Q: The target is a pyrimidine/purine nucleoside phosphorylase from Pseudomonadota, and the binder is a nanobody.

Target sequence: MTEKALIEGVSVAKEANVYFGGKCVSHGITLADGSRKSVGVIMPATLTFTTGAPEVMEIVAGACSVRMGGEAEWRNFEAGQTFNVAGSSSFDIQVVGSPMHYVCHFG

Starting nanobody: QVQLVESGGGLVQVGGSLRLSCVVSGSIFSRFSIGWYRQAPGKRREMVADILSDGSTDYAGSVKGRFTISRDNAKKTSYLQMNNVKPEDTGVYYCRLMSMDGYWGQGTQVTVSS

A model of the two together, with the target as the first chain:
Amino acid sequence: MTEKALIEGVSVAKEANVYFGGKCVSHGITLADGSRKSVGVIMPATLTFTTGAPEVMEIVAGACSVRMGGEAEWRNFEAGQTFNVAGSSSFDIQVVGSPMHYVCHFG
Amino acid sequence: QVQLVESGGGLVQVGGSLRLSCVVSGSIFSRFSIGWYRQAPGKRREMVADILSDGSTDYAGSVKGRFTISRDNAKKTSYLQMNNVKPEDTGVYYCRLMSMDGYWGQGTQVTVSS
């Protein structure tokens, strides 16, 4: 049996963040050192997110295509890969077929 | 850091109109994606309207045809035009940056009187 990857010792916000009518759902978590992340799922859809602070998106399961704000090209990502989004920017993200699971690292 | 400030709330009669504003301050992408939400007393916060960076919009069924969301990129401001308001529209209206961090404004009260 393959063990699943875990984030341990965190506080989990009980109320989910629900975006785009349920196409993206996440829970905020706070680590012992006070740092914040969110753990979420994006259902098959094309969505647009805006950034304030920089973000690192870690793909845990599934796959997606991402286009940074102001750029024309899409880049593909799958489980085990990450992508960075600059602060004060945006990105489009497309999930096809199966849900994509992620961890978003802030700051 | 990014901050959002709503304004334009107040008392409005049934069937009347009101325009809400959400000013975004701080370092942010000029074509920001933003949503408006509302919370009636004793209820959960619910989506009202979204406007995405490409200008596309979406509305909750309960407000479609009556409310219009718009954005002025130069002023970093989103507007929610509320027309033909109903008692059910009473609540605190919030804007939210459509970001993974989910920045919220403080809210502006809208009260629909008969």
């Amino acid at each position: 049996m393959t063990e699943k990857a875990l984030i341990e010792g965190v506080s989990v916000a009980k109320e989910a963040n629900v975006y785009f009518g349920g196409k993206c759902v996440s829970h905020g978590i706070t680590l012992a050192d006070g740092s914040r992340k969110s753990v979420g799922v994006i259902m098959p859809a094309t969505l647009t997110f805006t950034t304030g602070a920089p973000e690192v998106m870690e793909i845990v399961a599934g796959a997606c295509s991402v286009r940074m704000g102001g750029e024309a090209e899409w880049r593909n990502f799958e489980a085990g890969q990450t992508f960075n989004v600059a602060g004060s920017s945006s990105f489009d993200i497309q999930v096809v077929g199966s849900p994509m699971h992620y961890v978003c690292h802030f700051g | 850091q990014v901050q959002l400030v709503e304004s334009g709330g107040g008392l409005v009669q049934v069937g009347g109109s009101l325009r809400l504003s959400c000013v975004v301050s701080g370092s942010i992408f000029s074509r920001f994606s933003i949503g408006w939400y509302r919370q009636a007393p004793g209820k959960r916060r619910e989506m009202v309207a979204d406007i995405l960076s490409d200008g596309s919009t979406d509305y909750a069924g309960s407000v479609k045809g009556r409310f219009t969301i718009s954005r002025d990129n130069a002023k970093k401001t989103s507007y929610l035009q509320m027309n033909n308001v109903k008692p059910e529209d009473t609540g605190v209206y919030y804007c939210r940056l459509m970001s993974m961090d989910g920045y919220w404004g403080q809210g502006t009260q809208v009260t629909v009187s008969s």

How does the starting design sit?

A: Every structure and binding effect described here is a prediction, not a measurement. Numbering runs sequentially along each chain, with no antibody scheme.

The nanobody's CDR3 makes most of the contacts. Its M98 pairs backbone to backbone with target T50 and rests on target Y19 and F20. Its M100 reaches a largely hydrophobic pocket formed by target F49, E55, M57, F91, Y102, C104 and F106. In CDR1, F29 lies against target G69, S89 and S90, while L52 in CDR2 touches target F20. This design is the first reference, and each mutation is made in the nanobody.

Q: What does F29N do?

A: It outperforms the reference in silico and is carried forward. The CDR1 phenylalanine lay on a glycine and two serines of the target, whereas the smaller, polar asparagine only grazes target S88 and S89. The contacts do not explain the gain.

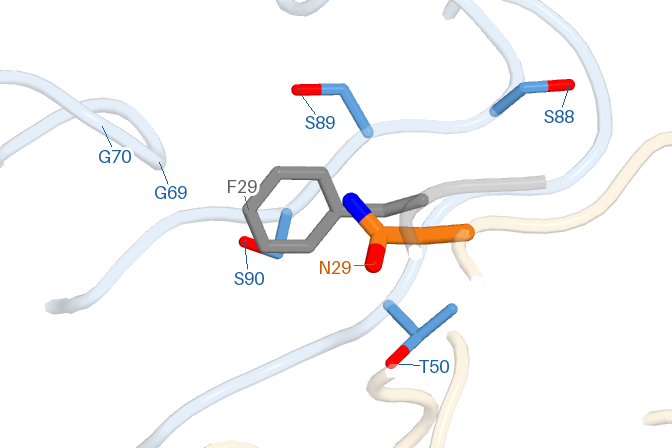
F29N beside target G69, S88, S89 and S90, with the old side chain in gray, the new one in orange and target residues in blue. Here and below, any dashes link polar atoms that lie close in one sampled model; a bond that most other predictions lack is treated as absent in the text.

Q: And S27T+S99P?

A: The modelled interface deteriorates sharply, and the pair is dropped. S27 hydrogen-bonded to target S88, and the backbone of S99 to target Y19, but the new design cannot be placed reliably. Proline lacks an amide hydrogen and constrains the backbone, which could disturb CDR3, though the threonine may contribute too.

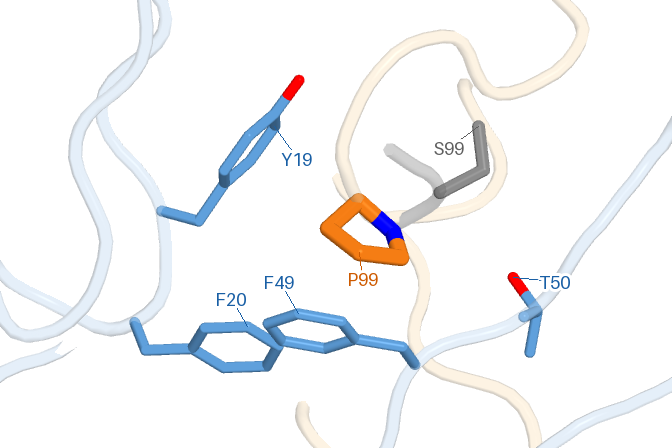
S99P with target Y19, F20, F49 and T50.

Q: What about S99L alone?

A: This underperforms badly in silico and is not kept. The binding geometry becomes uncertain, so the fate of the backbone bond to target Y19 is unknown. A branched, hydrophobic side chain may fit poorly between the nanobody's M98 and M100.

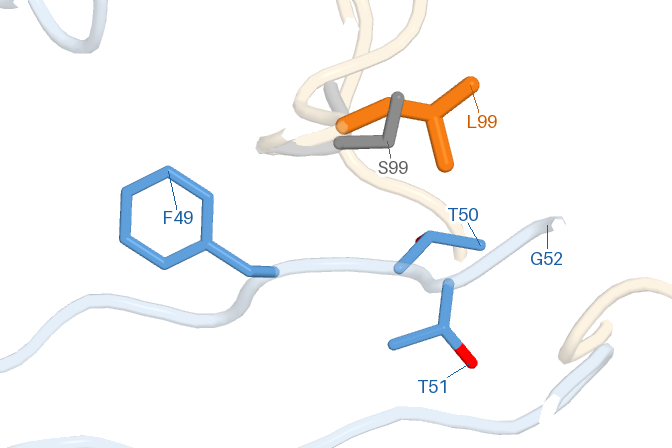
S99L with target F49, T50, T51 and G52.

Q: How does S33L+S53V+M100T fare?

A: The modelled interface deteriorates severely, leaving the reference unchanged. Before, the backbone of S33 bonded to target T50, S53 skimmed the target, and M100 occupied the pocket. No dependable pose remains. Threonine is probably too short and polar for that pocket, but its effect cannot be separated from the other mutations.

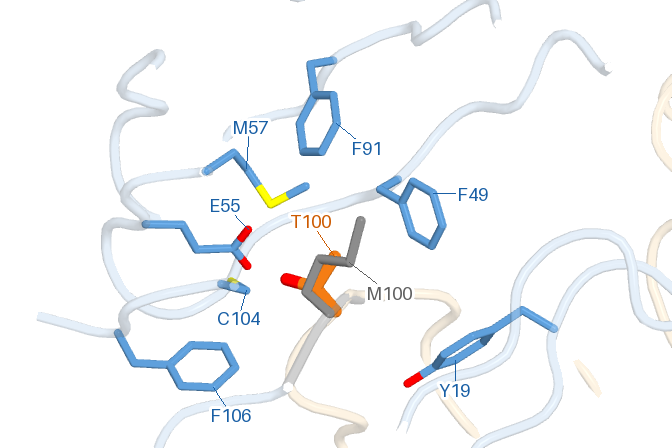
M100T with target F49, M57, F91, C104 and F106.

Q: What happens with S27N+R96I+L97S?

A: It underperforms in silico and is set aside. S27 bonded to target S88, L97 rested on target T50, and R96 lay against target Y19 while bonding to N17, Y19 and the V18 backbone. The new arrangement is unclear. Isoleucine cannot make arginine's side-chain hydrogen bonds and serine offers less packing surface than leucine, so several losses are plausible.

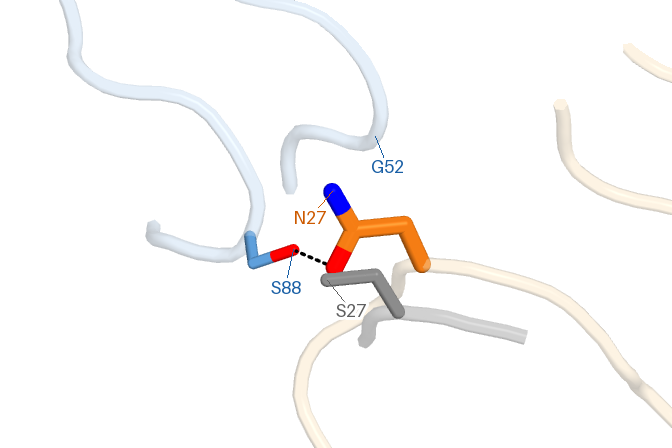
S27N with target G52 and S88.

Q: And L52M+M100F?

A: The modelled interface improves, and both mutations enter the reference. M52 keeps leucine's contact with target F20 and also reaches L47. F100 retains most of methionine's pocket contacts, giving up target F91 but adding Y19 and C24. An aromatic ring plausibly suits this aromatic-rich lining, although neither mutation is tested alone.

Elsewhere, the nanobody's R31 gains a salt bridge to target D92 and a hydrogen bond to S90, and its S33 settles against target F20. Hydrogen bonds from S33 to target T50, and from R96 to target N17 and Y19, disappear.

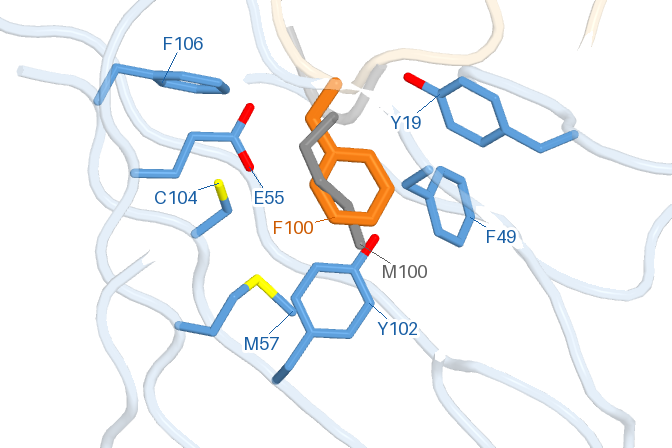
M100F with target Y19, F49, M57, Y102 and F106.

Q: What comes of S99R+F100M?

A: It performs about level with the reference in silico and is not adopted. R99 touches target T51 as well as T50, and the backbones of R99 and M100 both bond to target Y19. Methionine stays in the pocket but no longer packs against target Y19 or C24, and the nanobody's L97 leaves target T50. Gains and losses may cancel. Position 99 can evidently hold a long side chain in this setting, so size alone is unlikely to explain the S99L result.

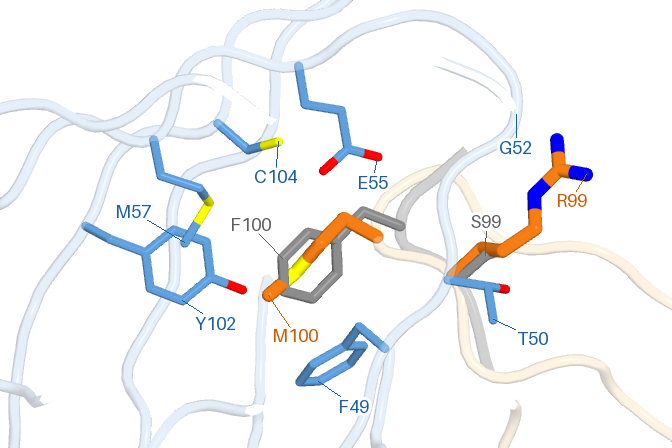
F100M and S99R with target F49, T50, G52, M57 and Y102.

Q: How about R31Y+M52L+F100M?

A: This design underperforms by a wide margin in silico, so the reference stands. Y31 finds no lasting contact where arginine engaged target D92 and S90. L52 loses target L47, and M100 returns to its original pocket contacts. Losing the salt bridge is a plausible cause, but the design also undoes the earlier favorable pair.

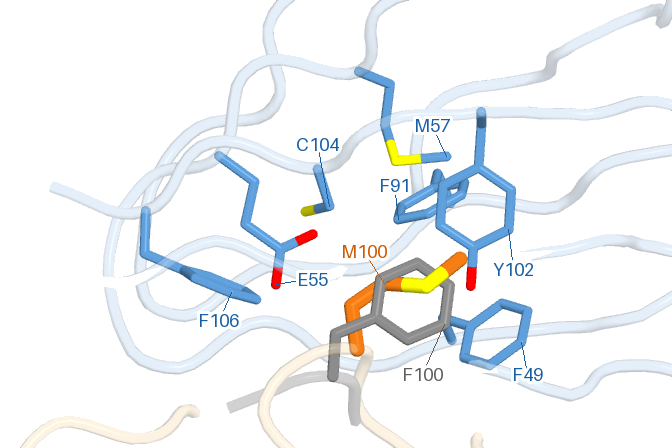
F100M with target F49, M57, F91, Y102 and F106.

Q: What does S33A do?

A: It outperforms the reference in silico and is retained. Alanine gives up serine's hydrogen bond to the target T48 backbone but still sits against target F20. A small nonpolar group may suit that ring better than a hydroxyl does. Nearby, the nanobody's N29 gains a hydrogen bond to target S90, and R31 now bonds to that serine through its backbone.

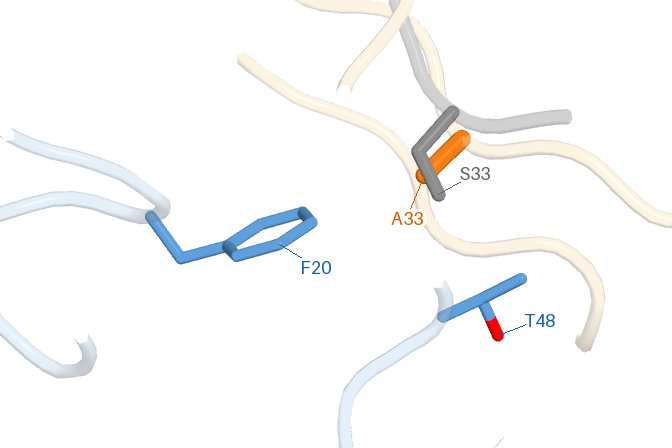
S33A with target F20 and T48.

Q: And F100L?

A: The modelled interface deteriorates greatly, and phenylalanine stays. Leucine still enters the pocket but loses target C24 and E55. Despite new backbone bonds to target Y19 and T50, the nanobody's N29 and R31 lose their bonds to target S90, and A33 leaves target F20. Leucine may fill the pocket less well than a broad ring or a long, flexible methionine, so hydrophobicity alone seems insufficient.

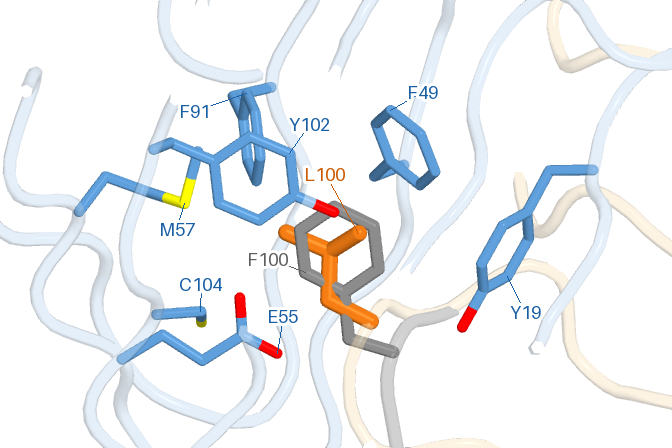
F100L with target Y19, F49, E55, M57 and Y102.

Q: What about D101E?

A: The modelled interface is essentially unchanged in quality, so aspartate remains in the reference. Both acids hydrogen-bond to the backbone of target G52 and A53. The longer glutamate adds packing against those residues and target F106, but it still places a negative charge near target E55.

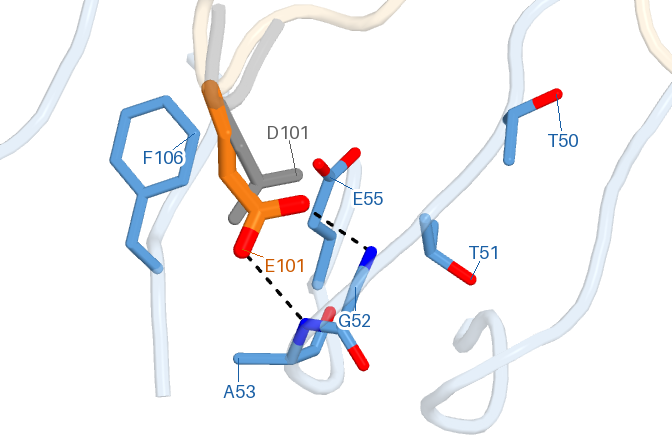
D101E with target G52, A53, E55 and F106.

Q: How does L97F fare?

A: It underperforms in silico and is discarded. The ring rests on target T50, as leucine did, while the neighboring R96 loses its hold on target V18 and Y19. The extra bulk may shift CDR3, at a cost that new contacts from R31 to target M68 and from D101 to target F106 do not offset.

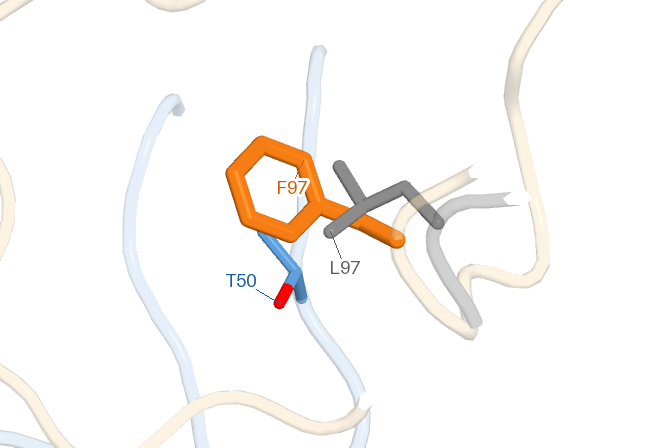
L97F with target T50.

Q: What happens with I28V+N29F+D101E?

A: The modelled interface improves, and all three mutations are carried forward. V28 has less contact with target T50 than isoleucine had. F29 trades asparagine's bond to target S90 for packing across G69, G70, S89 and S90. E101 keeps the bonds to the target's G52–A53 backbone and adds packing on G52 and F106, while R31 gains a bond to the target M68 backbone.

D101E alone made little difference, which hints at the CDR1 mutations or the combination. Since removing F29 helped earlier, the preference there probably depends on the surrounding residues.

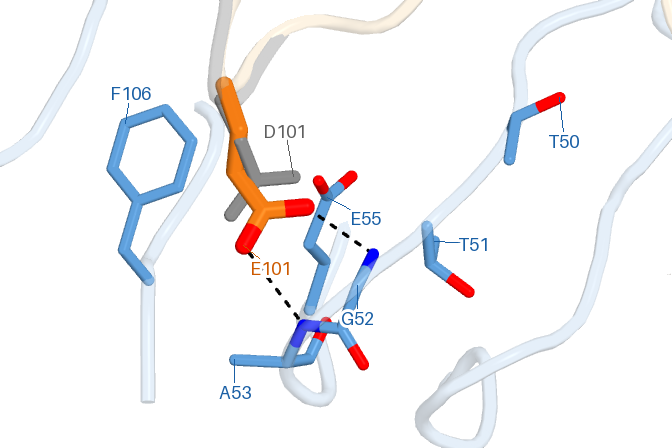
D101E with target T50, G52, A53, E55 and F106.

Q: And R31H+D50E?

A: It underperforms heavily in silico and is not kept. Histidine makes no persistent contact, forfeiting arginine's links to target D92, S90 and M68. E50 in CDR2 stays against target F20 and adds a bond to its backbone, but the salt bridge between nanobody D58 and target K23 is lost. As with tyrosine, position 31 may miss arginine's reach and charge, although neither replacement is tested alone.

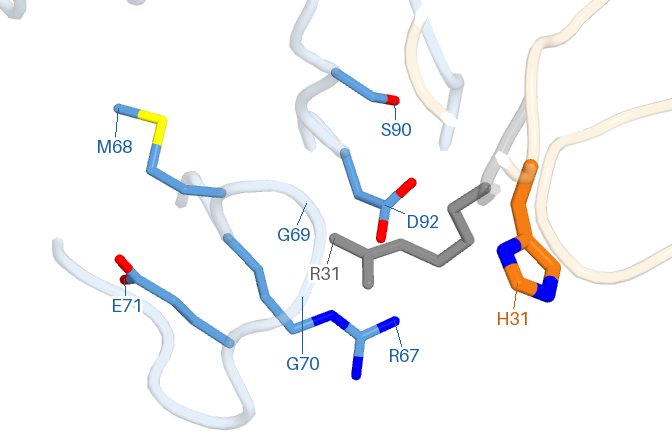
R31H with target R67, M68, S90 and D92.

Q: What does F100L do in this reference?

A: Again the modelled interface deteriorates sharply, and the mutation is dropped. Phenylalanine spanned the pocket from target Y19 to F106, while the leucine design has no trustworthy placement. This supports the inference that the pocket is selective about shape.

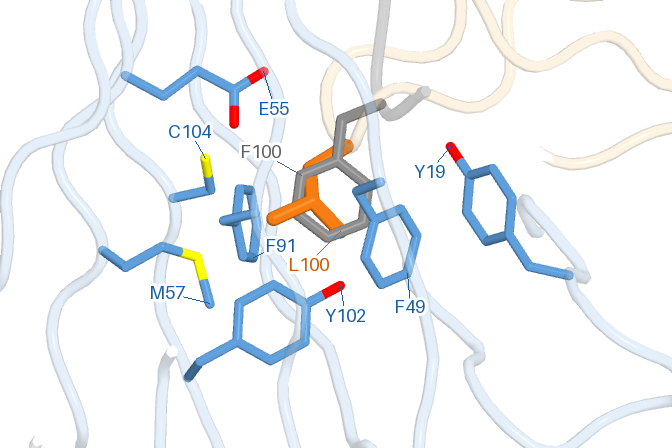
F100L with target Y19, F49, M57, F91 and Y102.

Q: What about A33E?

A: It underperforms severely in silico, so alanine stays. A33 sat against target F20, and with glutamate the pose is unresolved. A larger, charged side chain probably fits poorly in this close contact with an aromatic ring.

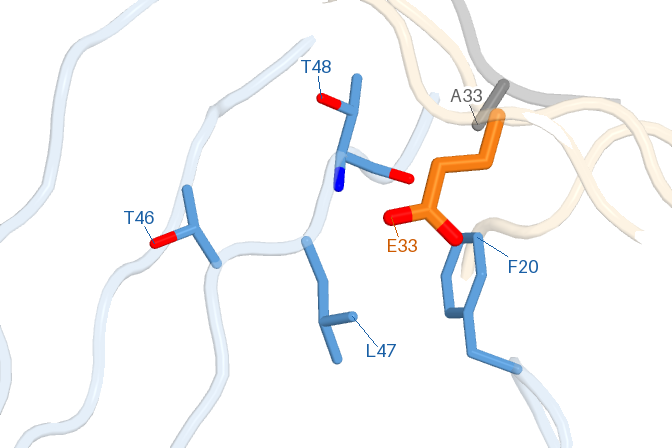
A33E, laid onto the reference's pose, with target F20, T46, L47 and T48.

Q: Which design is best overall?

A: The one carrying I28V+S33A+L52M+M100F+D101E, with position 29 back to phenylalanine. It far outperforms the starting design in silico, and its interface is predicted with confidence.

Final nanobody: QVQLVESGGGLVQVGGSLRLSCVVSGSVFSRFAIGWYRQAPGKRREMVADIMSDGSTDYAGSVKGRFTISRDNAKKTSYLQMNNVKPEDTGVYYCRLMSFEGYWGQGTQVTVSS

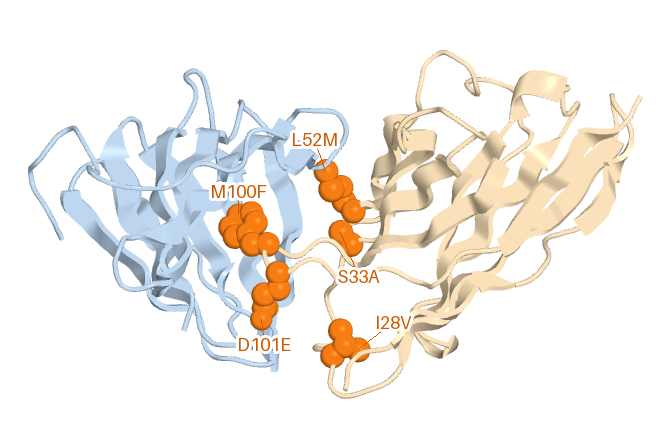
The final complex, with the target in pale blue, the nanobody in pale orange and side chains that differ from the start as orange spheres.

Q: What does this target want from a binder?

A: The predictions favor a CDR3 that pairs its backbone with target T50 through M98 and fills the pocket around target F49, M57, Y102 and F106 from position 100. Phenylalanine is favored there, methionine can serve, and leucine fares badly. Beside it, R96 engages target V18 and Y19, leucine is preferred to phenylalanine at 97, and either acid at 101 can bond to the target's G52–A53 loop.

Around target F20, they favor a small alanine at binder position 33, with M52 extending to target L47. The best design also pairs nanobody R31 with target D92, and nanobody D58 with target K23. The choice at binder position 29 depends on context.

The clearest things to avoid are leucine at 99 or 100, glutamate at 33 and phenylalanine at 97. Proline at 99, threonine at 100 and replacements of R31 or R96 also look unfavorable, though that evidence comes only from combined mutations.